Researcher: The target is a DUF6156 family protein from Derxia. Its sequence is: MTVTTDTPVLRHFVTYTGVKLPLKLLDEVPESGLSNRNTFFRGWFDAEERVVKIEKSVYGEVELRHSYDYHPNGRVAKAVIELADEQTTVMTFDEDGGLLSSETSETDED

The binder is a nanobody of 114 residues, starting as: QVQLVESGGGLVQAEGSLRLSCLVSGDILGGVTLGWYRQAPGKQREFVARINDKGDTKYADSVRGRFTISKDNSKKTLYLQMGSLQPEDTAVYYCRLLAIMDYWGQGTQVTVSS

Backbone model:
Amino acid sequence: MTVTTDTPVLRHFVTYTGVKLPLKLLDEVPESGLSNRNTFFRGWFDAEERVVKIEKSVYGEVELRHSYDYHPNGRVAKAVIELADEQTTVMTFDEDGGLLSSETSETDED
Amino acid sequence: QVQLVESGGGLVQAEGSLRLSCLVSGDILGGVTLGWYRQAPGKQREFVARINDKGDTKYADSVRGRFTISKDNSKKTLYLQMGSLQPEDTAVYYCRLLAIMDYWGQGTQVTVSS
Repeated sequence: MTVTTDTPVLRHFVTYTGVKLPLKLLDEVPESGLSNRNTFFRGWFDAEERVVKIEKSVYGEVELRHSYDYHPNGRVAKAVIELADEQTTVMTFDEDGGLLSSETSETDED
Repeated sequence: QVQLVESGGGLVQAEGSLRLSCLVSGDILGGVTLGWYRQAPGKQREFVARINDKGDTKYADSVRGRFTISKDNSKKTLYLQMGSLQPEDTAVYYCRLLAIMDYWGQGTQVTVSS
């Protein structure tokens, strides 16, 4: 029996929509389509095509990062939201999408 | 869809006061930090004040003691009470929401005449 190691697949996008988790990334582009863009998004997708990490790149710097863990039913169980040099928020959710906790810590980099 | 709408700007004489408001609408999850930024003509946008979901505040040195940030969660409104206004406070003032993404309002003009 062969066991394969799943590495999340990186995809690139122009924008996103909504305020629900996980973010819905829009307007997928190949890496070659990024050369003239100052702002774009990276998304990493697991073997079930669920996004597990998102980065917003602005002028070569990561301005925002999301990391997601999922319940077995496919709904988000935990989200870690990092706004560069400002704050990190950790949110947890029940299996029905209800917010269980939200903890915010601020970066001391100013 | 998240929207931020600023109001309360205008023309005021030096040493005067204004209160800015920012109405936050849309579906917003989890802890949020709200803030005010400003941009004078020909200058970079600069931080003014922020308030997090625990009520902790931070101010730029240039406004500390003169400006007070506050919020009313039931009205989904962020406020900036500006006192002892000076001509150098003249700028477009922007509301910013730091949540699952960052969001910016359209800005409201504050003009302080001498």

What does the site look like?

Modeller: It is mostly strands, with some loops, and mixes hydrophobic side chains with polar ones, many of them glutamates. All structures and outcomes here are computed by a prediction model, so real binding may differ.

Numbering runs sequentially along each chain, without an antibody scheme. In the binder's CDR3, L98 lies against target L83 and Q87, I100 against target L21 and I81, and M101 against target Y16, F41 and L64. Binder R50 and R96 form salt bridges with target E106 and E86, respectively. Each candidate is compared with the template, the best design so far.

Researcher: How does predicted affinity change with T33Q?

Modeller: It falls, so the template stays. In CDR1, T33 hydrogen-bonds to target Q87. Glutamine may be too long to preserve that geometry, though the candidate cannot be placed reliably enough to tell.

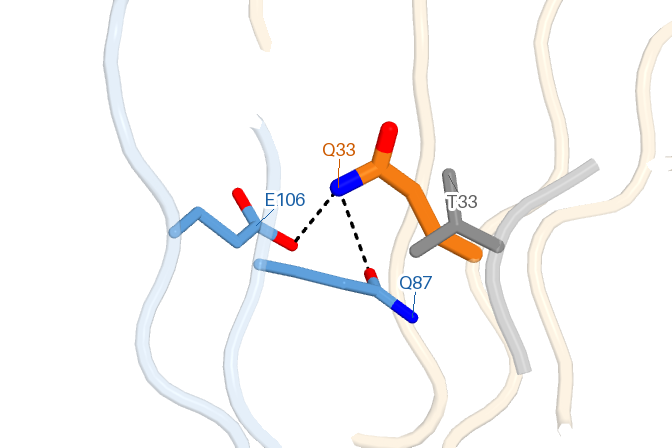
T33Q beside target Q87 and E106, with the old side chain gray, the new one orange and target residues blue. Here and below, any dashes link polar atoms that lie close in one sampled model; only those that persist from model to model count as bonds in the text.

Researcher: Does N52Y/L98V reduce affinity?

Modeller: No, predicted affinity increases, and this becomes the template. In CDR2, N52 only grazes target E106, whereas the broader tyrosine rests against it. V98 keeps leucine's contacts with target L83 and Q87. Binder L29 also gains contact with target F93, and binder R50 a salt bridge to target E86. Either swap could be responsible.

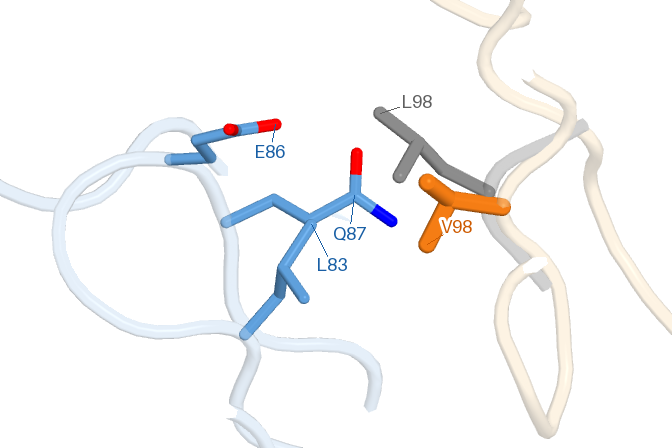
L98V with target L83, E86 and Q87.

Researcher: Would K54E/R96F disrupt binding?

Modeller: Yes, predicted binding is severely disrupted. In the template, K54 in CDR2 pairs with target E103, and R96 in CDR3 with target E63 and E86. The candidate has no dependable pose, but removing two positive charges and adding a negative one plausibly suits these glutamates poorly.

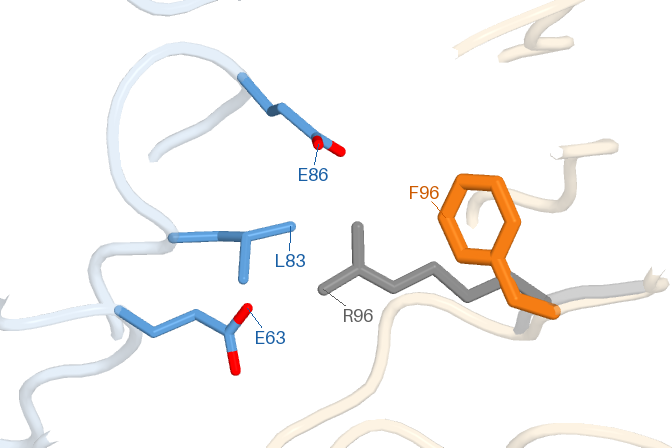
R96F laid onto the earlier pose, with target E63, L83 and E86.

Researcher: Is Y103D likely to strengthen binding?

Modeller: No, it is predicted to weaken it greatly. Y103, at the end of CDR3, only brushes target Y16, and the candidate's placement is uncertain. So light a contact does not explain the loss; the ring may help support the binder's own loop.

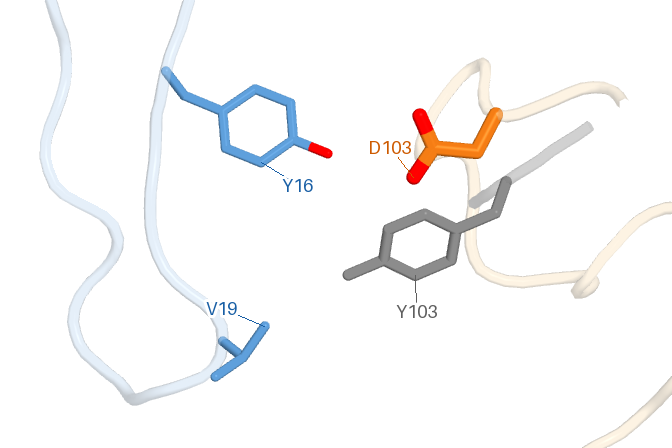
Y103D overlaid on the earlier pose, near target Y16 and V19.

Researcher: Describe the change in predicted affinity from I100T.

Modeller: It rises, and the swap is kept. Isoleucine touches target V19, L21, I81 and M91. Threonine gives up V19 but keeps the rest, along with the backbone hydrogen bond to target H66. A smaller side chain, still branched near the backbone, may fit more comfortably, although no new contact accounts for the gain.

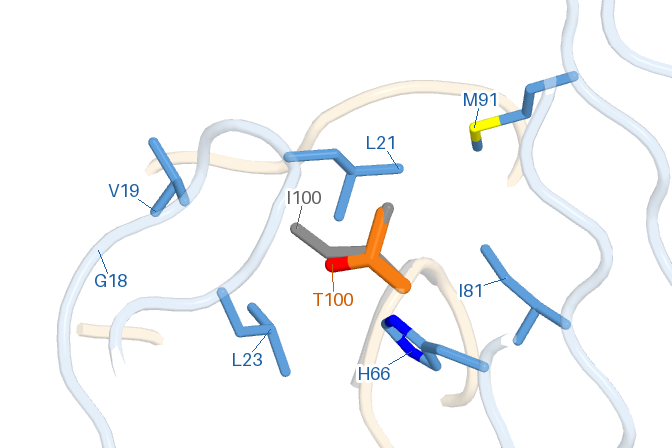
I100T among target V19, L21, H66, I81 and M91.

Researcher: Does G31K/T100G lower affinity?

Modeller: Yes, predicted affinity drops sharply, and no trustworthy pose emerges. Glycine at binder position 100 removes the side chain that meets target L21, I81 and M91. In CDR1, lysine adds bulk and charge where G31 skims target S102. The two effects cannot be separated.

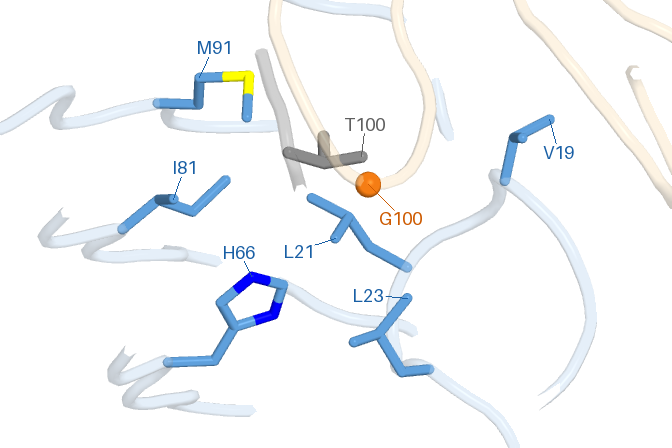
T100G with target L21, H66, I81 and M91.

Researcher: Would I28Y disrupt binding?

Modeller: No, it enhances predicted binding and joins the template. I28 in CDR1 has no consistent target contact, while tyrosine just reaches target V19. The ring may offer that hydrophobic residue a little cover, but this is a thin explanation.

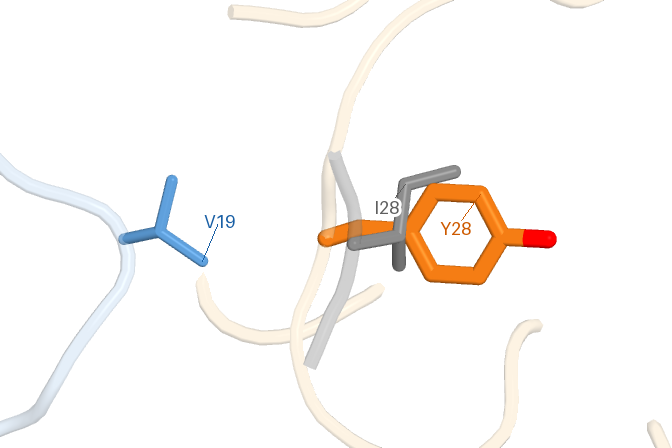
I28Y beside target V19.

Researcher: Is D102I likely to strengthen binding?

Modeller: Yes, the prediction favors it, and it is carried forward. D102 in CDR3 forms a salt bridge with target K56 but sits near the like charge of target E63. Isoleucine instead nestles against target E63, L64 and L83. Less repulsion and more hydrophobic contact probably outweigh the lost bridge. Binder Y37 also loses its hydrogen bond to target E86, and binder R96 its contact with target L83.

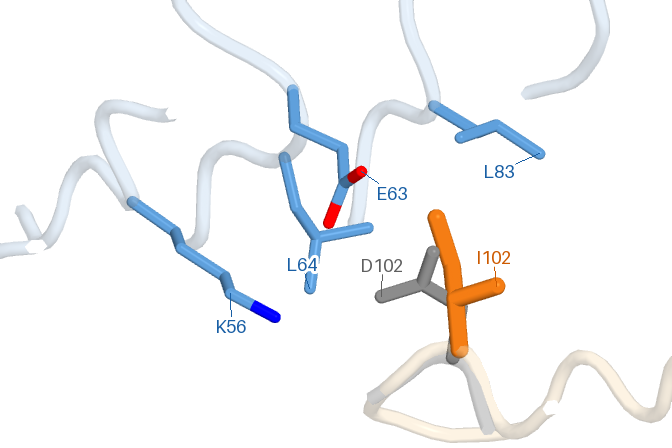
D102I with target K56, E63, L64 and L83.

Researcher: What happens to predicted affinity with K58P/R96G?

Modeller: It falls steeply. K58 in CDR2 pairs with target E106 and touches target D110, while binder R96 pairs with target E86. The candidate cannot be positioned with confidence. Again two positive charges are removed from beside acidic partners, and proline and glycine might also unsettle the backbone.

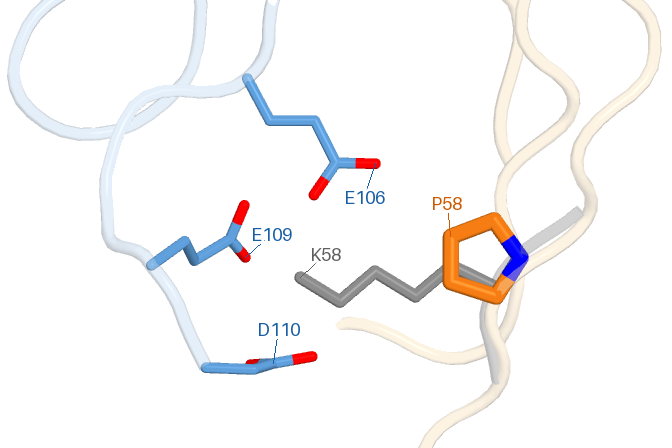
K58P laid onto the earlier pose, with target E106, E109 and D110.

Researcher: Does D27I reduce affinity?

Modeller: Yes, modelled affinity decreases greatly. D27 in CDR1 rests on target V19, whereas isoleucine finds no stable partner. Binder L29 also loses target L21, M91 and F93, suggesting that aspartate helps hold the loop in a shape that presents this leucine.

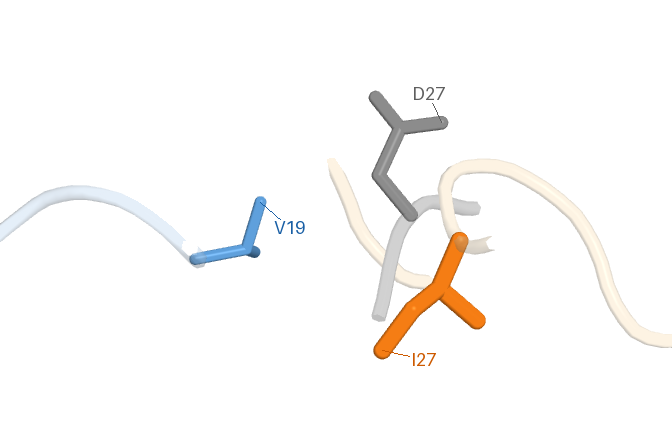
D27I next to target V19.

Researcher: Would L29P/T100L disrupt binding?

Modeller: Yes, predicted binding suffers. Binder L29 sits against target L21, M91 and F93, but proline merely brushes V19 and M91. Binder L100 keeps the backbone bond to target H66 and contact with L21, yet trades target I81 and M91 for V19 and K20. Binder D27 loses target V19 too. Either swap could loosen the fit to this hydrophobic patch.

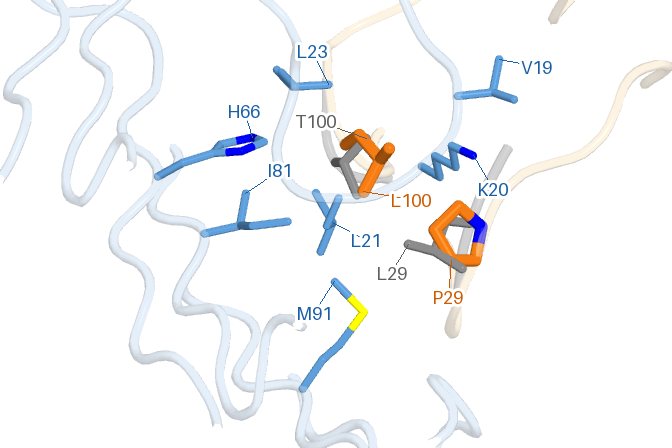
L29P/T100L with target V19, K20, L21, H66, I81 and M91.

Researcher: Is T100Y alone likely to strengthen binding?

Modeller: No, it is expected to weaken it. The backbone bond to target H66 survives, but the ring meets target V19, L21 and L23, giving up I81 and M91. Binder L29 also loses target M91. Like leucine, tyrosine seems the wrong shape for the space threonine occupies.

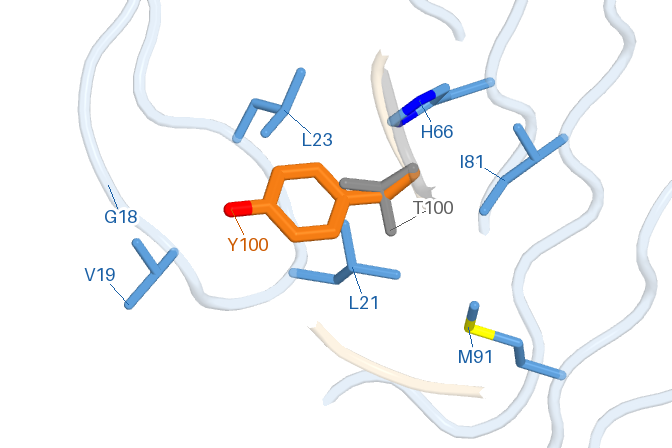
T100Y among target V19, L21, L23, H66, I81 and M91.

Researcher: Describe the effect of G30W on predicted affinity.

Modeller: It falls. G30 in CDR1 lightly touches target M91, L99 and S102. Tryptophan spreads over target L21, M91, F93 and L99, and binder M101 gains target K56. However, binder L29 loses target L21 and M91, and binder D27 loses target V19. The large ring appears to win its contacts at its neighbors' expense.

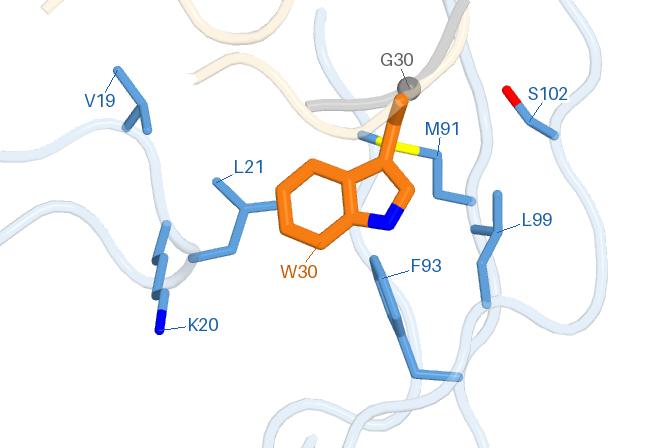
G30W with target L21, M91, F93, L99 and S102.

Researcher: Does G30D reduce affinity?

Modeller: Yes, computed affinity decreases. Aspartate makes the same faint contacts with target M91, L99 and S102, so these do not explain it. Since two very different replacements both fare worse, the loop may need glycine's small size or backbone freedom.

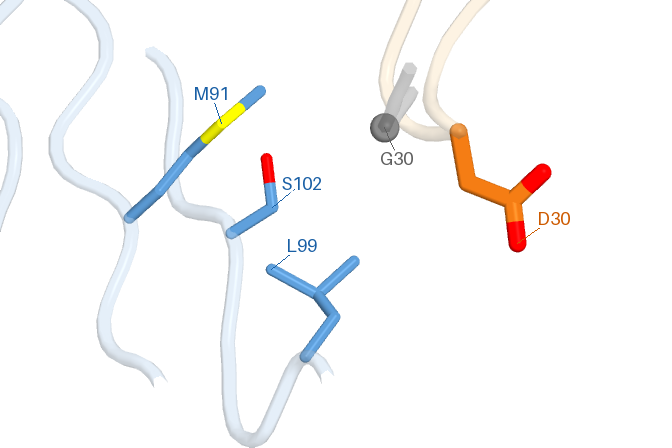
G30D near target M91, L99 and S102.

Researcher: Would T33Y disrupt binding?

Modeller: Yes, badly, according to the prediction. Tyrosine hydrogen-bonds to target E86 and leans on Q87, but threonine's hydrogen bond to Q87 is gone. Binder D27, L29 and R50 lose their packing against target V19, F93 and E86, respectively. Together with T33Q, this suggests the position suits a short side chain.

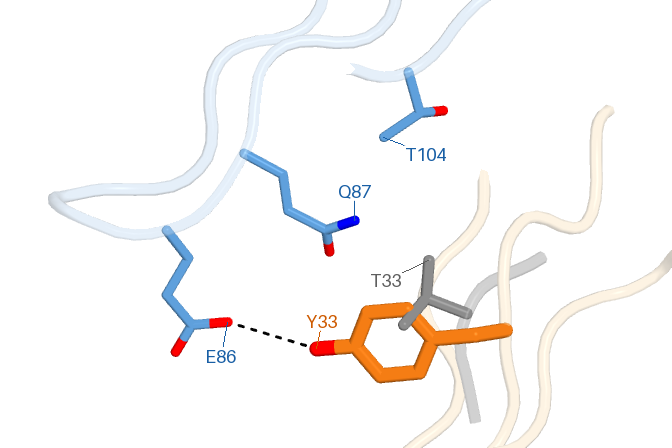
T33Y with target E86, Q87 and T104.

Researcher: Is Y28H likely to strengthen binding?

Modeller: No, it is predicted to be about neutral, so the template keeps tyrosine. Histidine makes the same glancing contact with target V19, and either ring seems to serve.

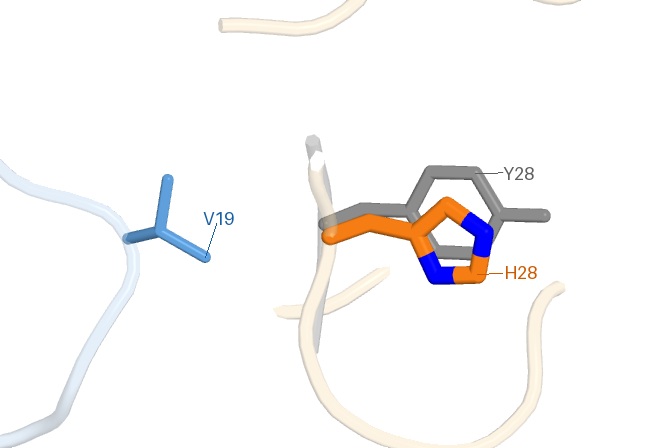
Y28H beside target V19.

Researcher: How does predicted affinity respond to Y28D?

Modeller: It falls. The light touch on target V19 disappears, and binder L29, T100 and I102 lose target F93, M91 and L64, respectively. With tyrosine ahead of both isoleucine and aspartate, and level with histidine, a ring here may help seat the surrounding loops.

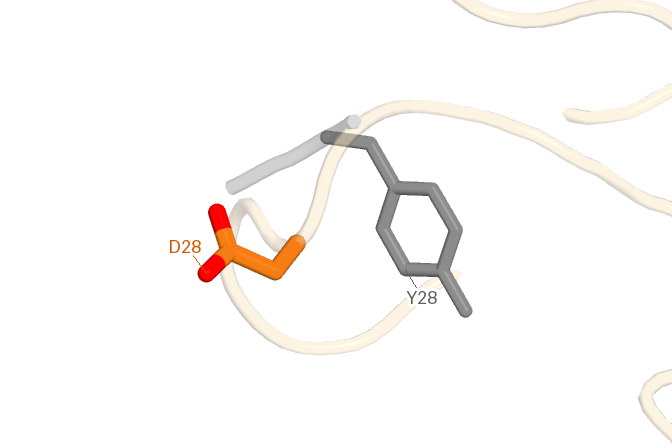
Y28D with the old binder laid onto the new pose and no target residue close enough to draw.

Researcher: Does V32P/D56S reduce affinity?

Modeller: No, predicted affinity increases, and both swaps are kept. Neither valine nor proline at position 32 in CDR1 makes lasting contact with the target. In CDR2, D56 has no steady partner, while serine just reaches target E106. Proline may stiffen its loop, and serine removes a negative charge near an acidic surface, but neither can be credited alone.

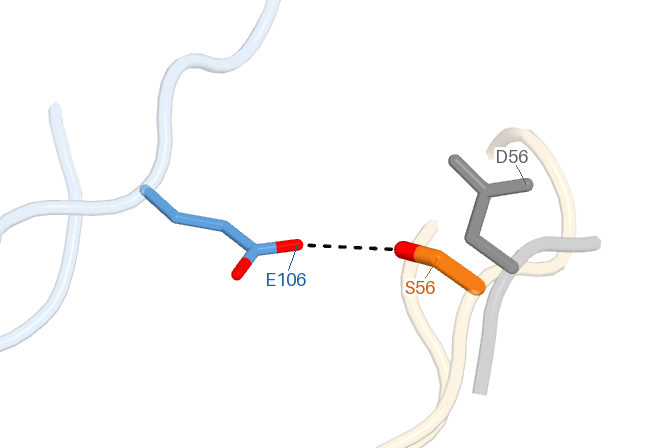
D56S near target E106.

Researcher: Which design is best overall?

Modeller: That last candidate, carrying I28Y/V32P/N52Y/D56S/L98V/I100T/D102I. Its predicted binding is far better than the starting design's, and its interface is modelled with confidence. Its sequence is: QVQLVESGGGLVQAEGSLRLSCLVSGDYLGGPTLGWYRQAPGKQREFVARIYDKGSTKYADSVRGRFTISKDNSKKTLYLQMGSLQPEDTAVYYCRLVATMIYWGQGTQVTVSS

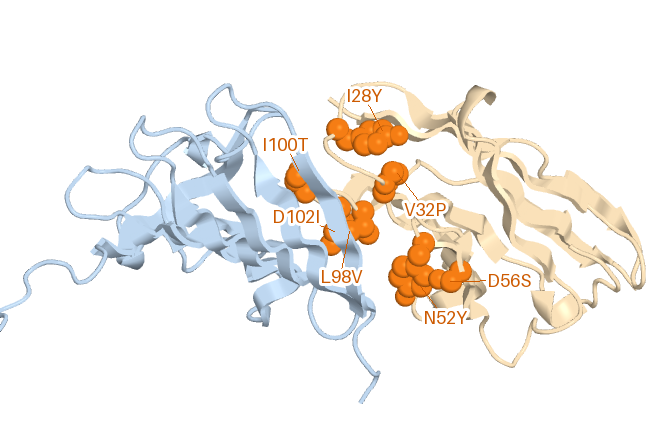
The final complex, with the target pale blue, the binder pale orange and side chains that differ from the start as orange spheres.

Researcher: What does this target want from a binder?

Modeller: The predictions favor a closely fitted, largely hydrophobic contact from CDR3 and CDR1. Binder V98, M101 and I102 cover a surface that includes target Y16, F41, L64 and L83, with isoleucine preferred over aspartate beside target E63. Binder position 100 does best with compact threonine, which reaches target I81 and M91 while its backbone bonds to H66.

In CDR1, they favor L29 against target L21, M91 and F93, apparently supported by binder D27, a ring at 28 and glycine at 30. Short, polar T33 supplies the hydrogen bond to target Q87.

They also favor positive charge facing the glutamates: binder R50 and R96 at target E86, and binder K54 at target E103, with binder Y52 resting on target E106. That advice comes from contacts and paired swaps, so each residue's share is uncertain.

The predictions argue against bulk at binder positions 30, 33 and 100, aspartate at 28, 30 or 103, isoleucine at 27, and stripping away the basic residues. Extra contacts are not favored when they displace L29 from its hydrophobic patch.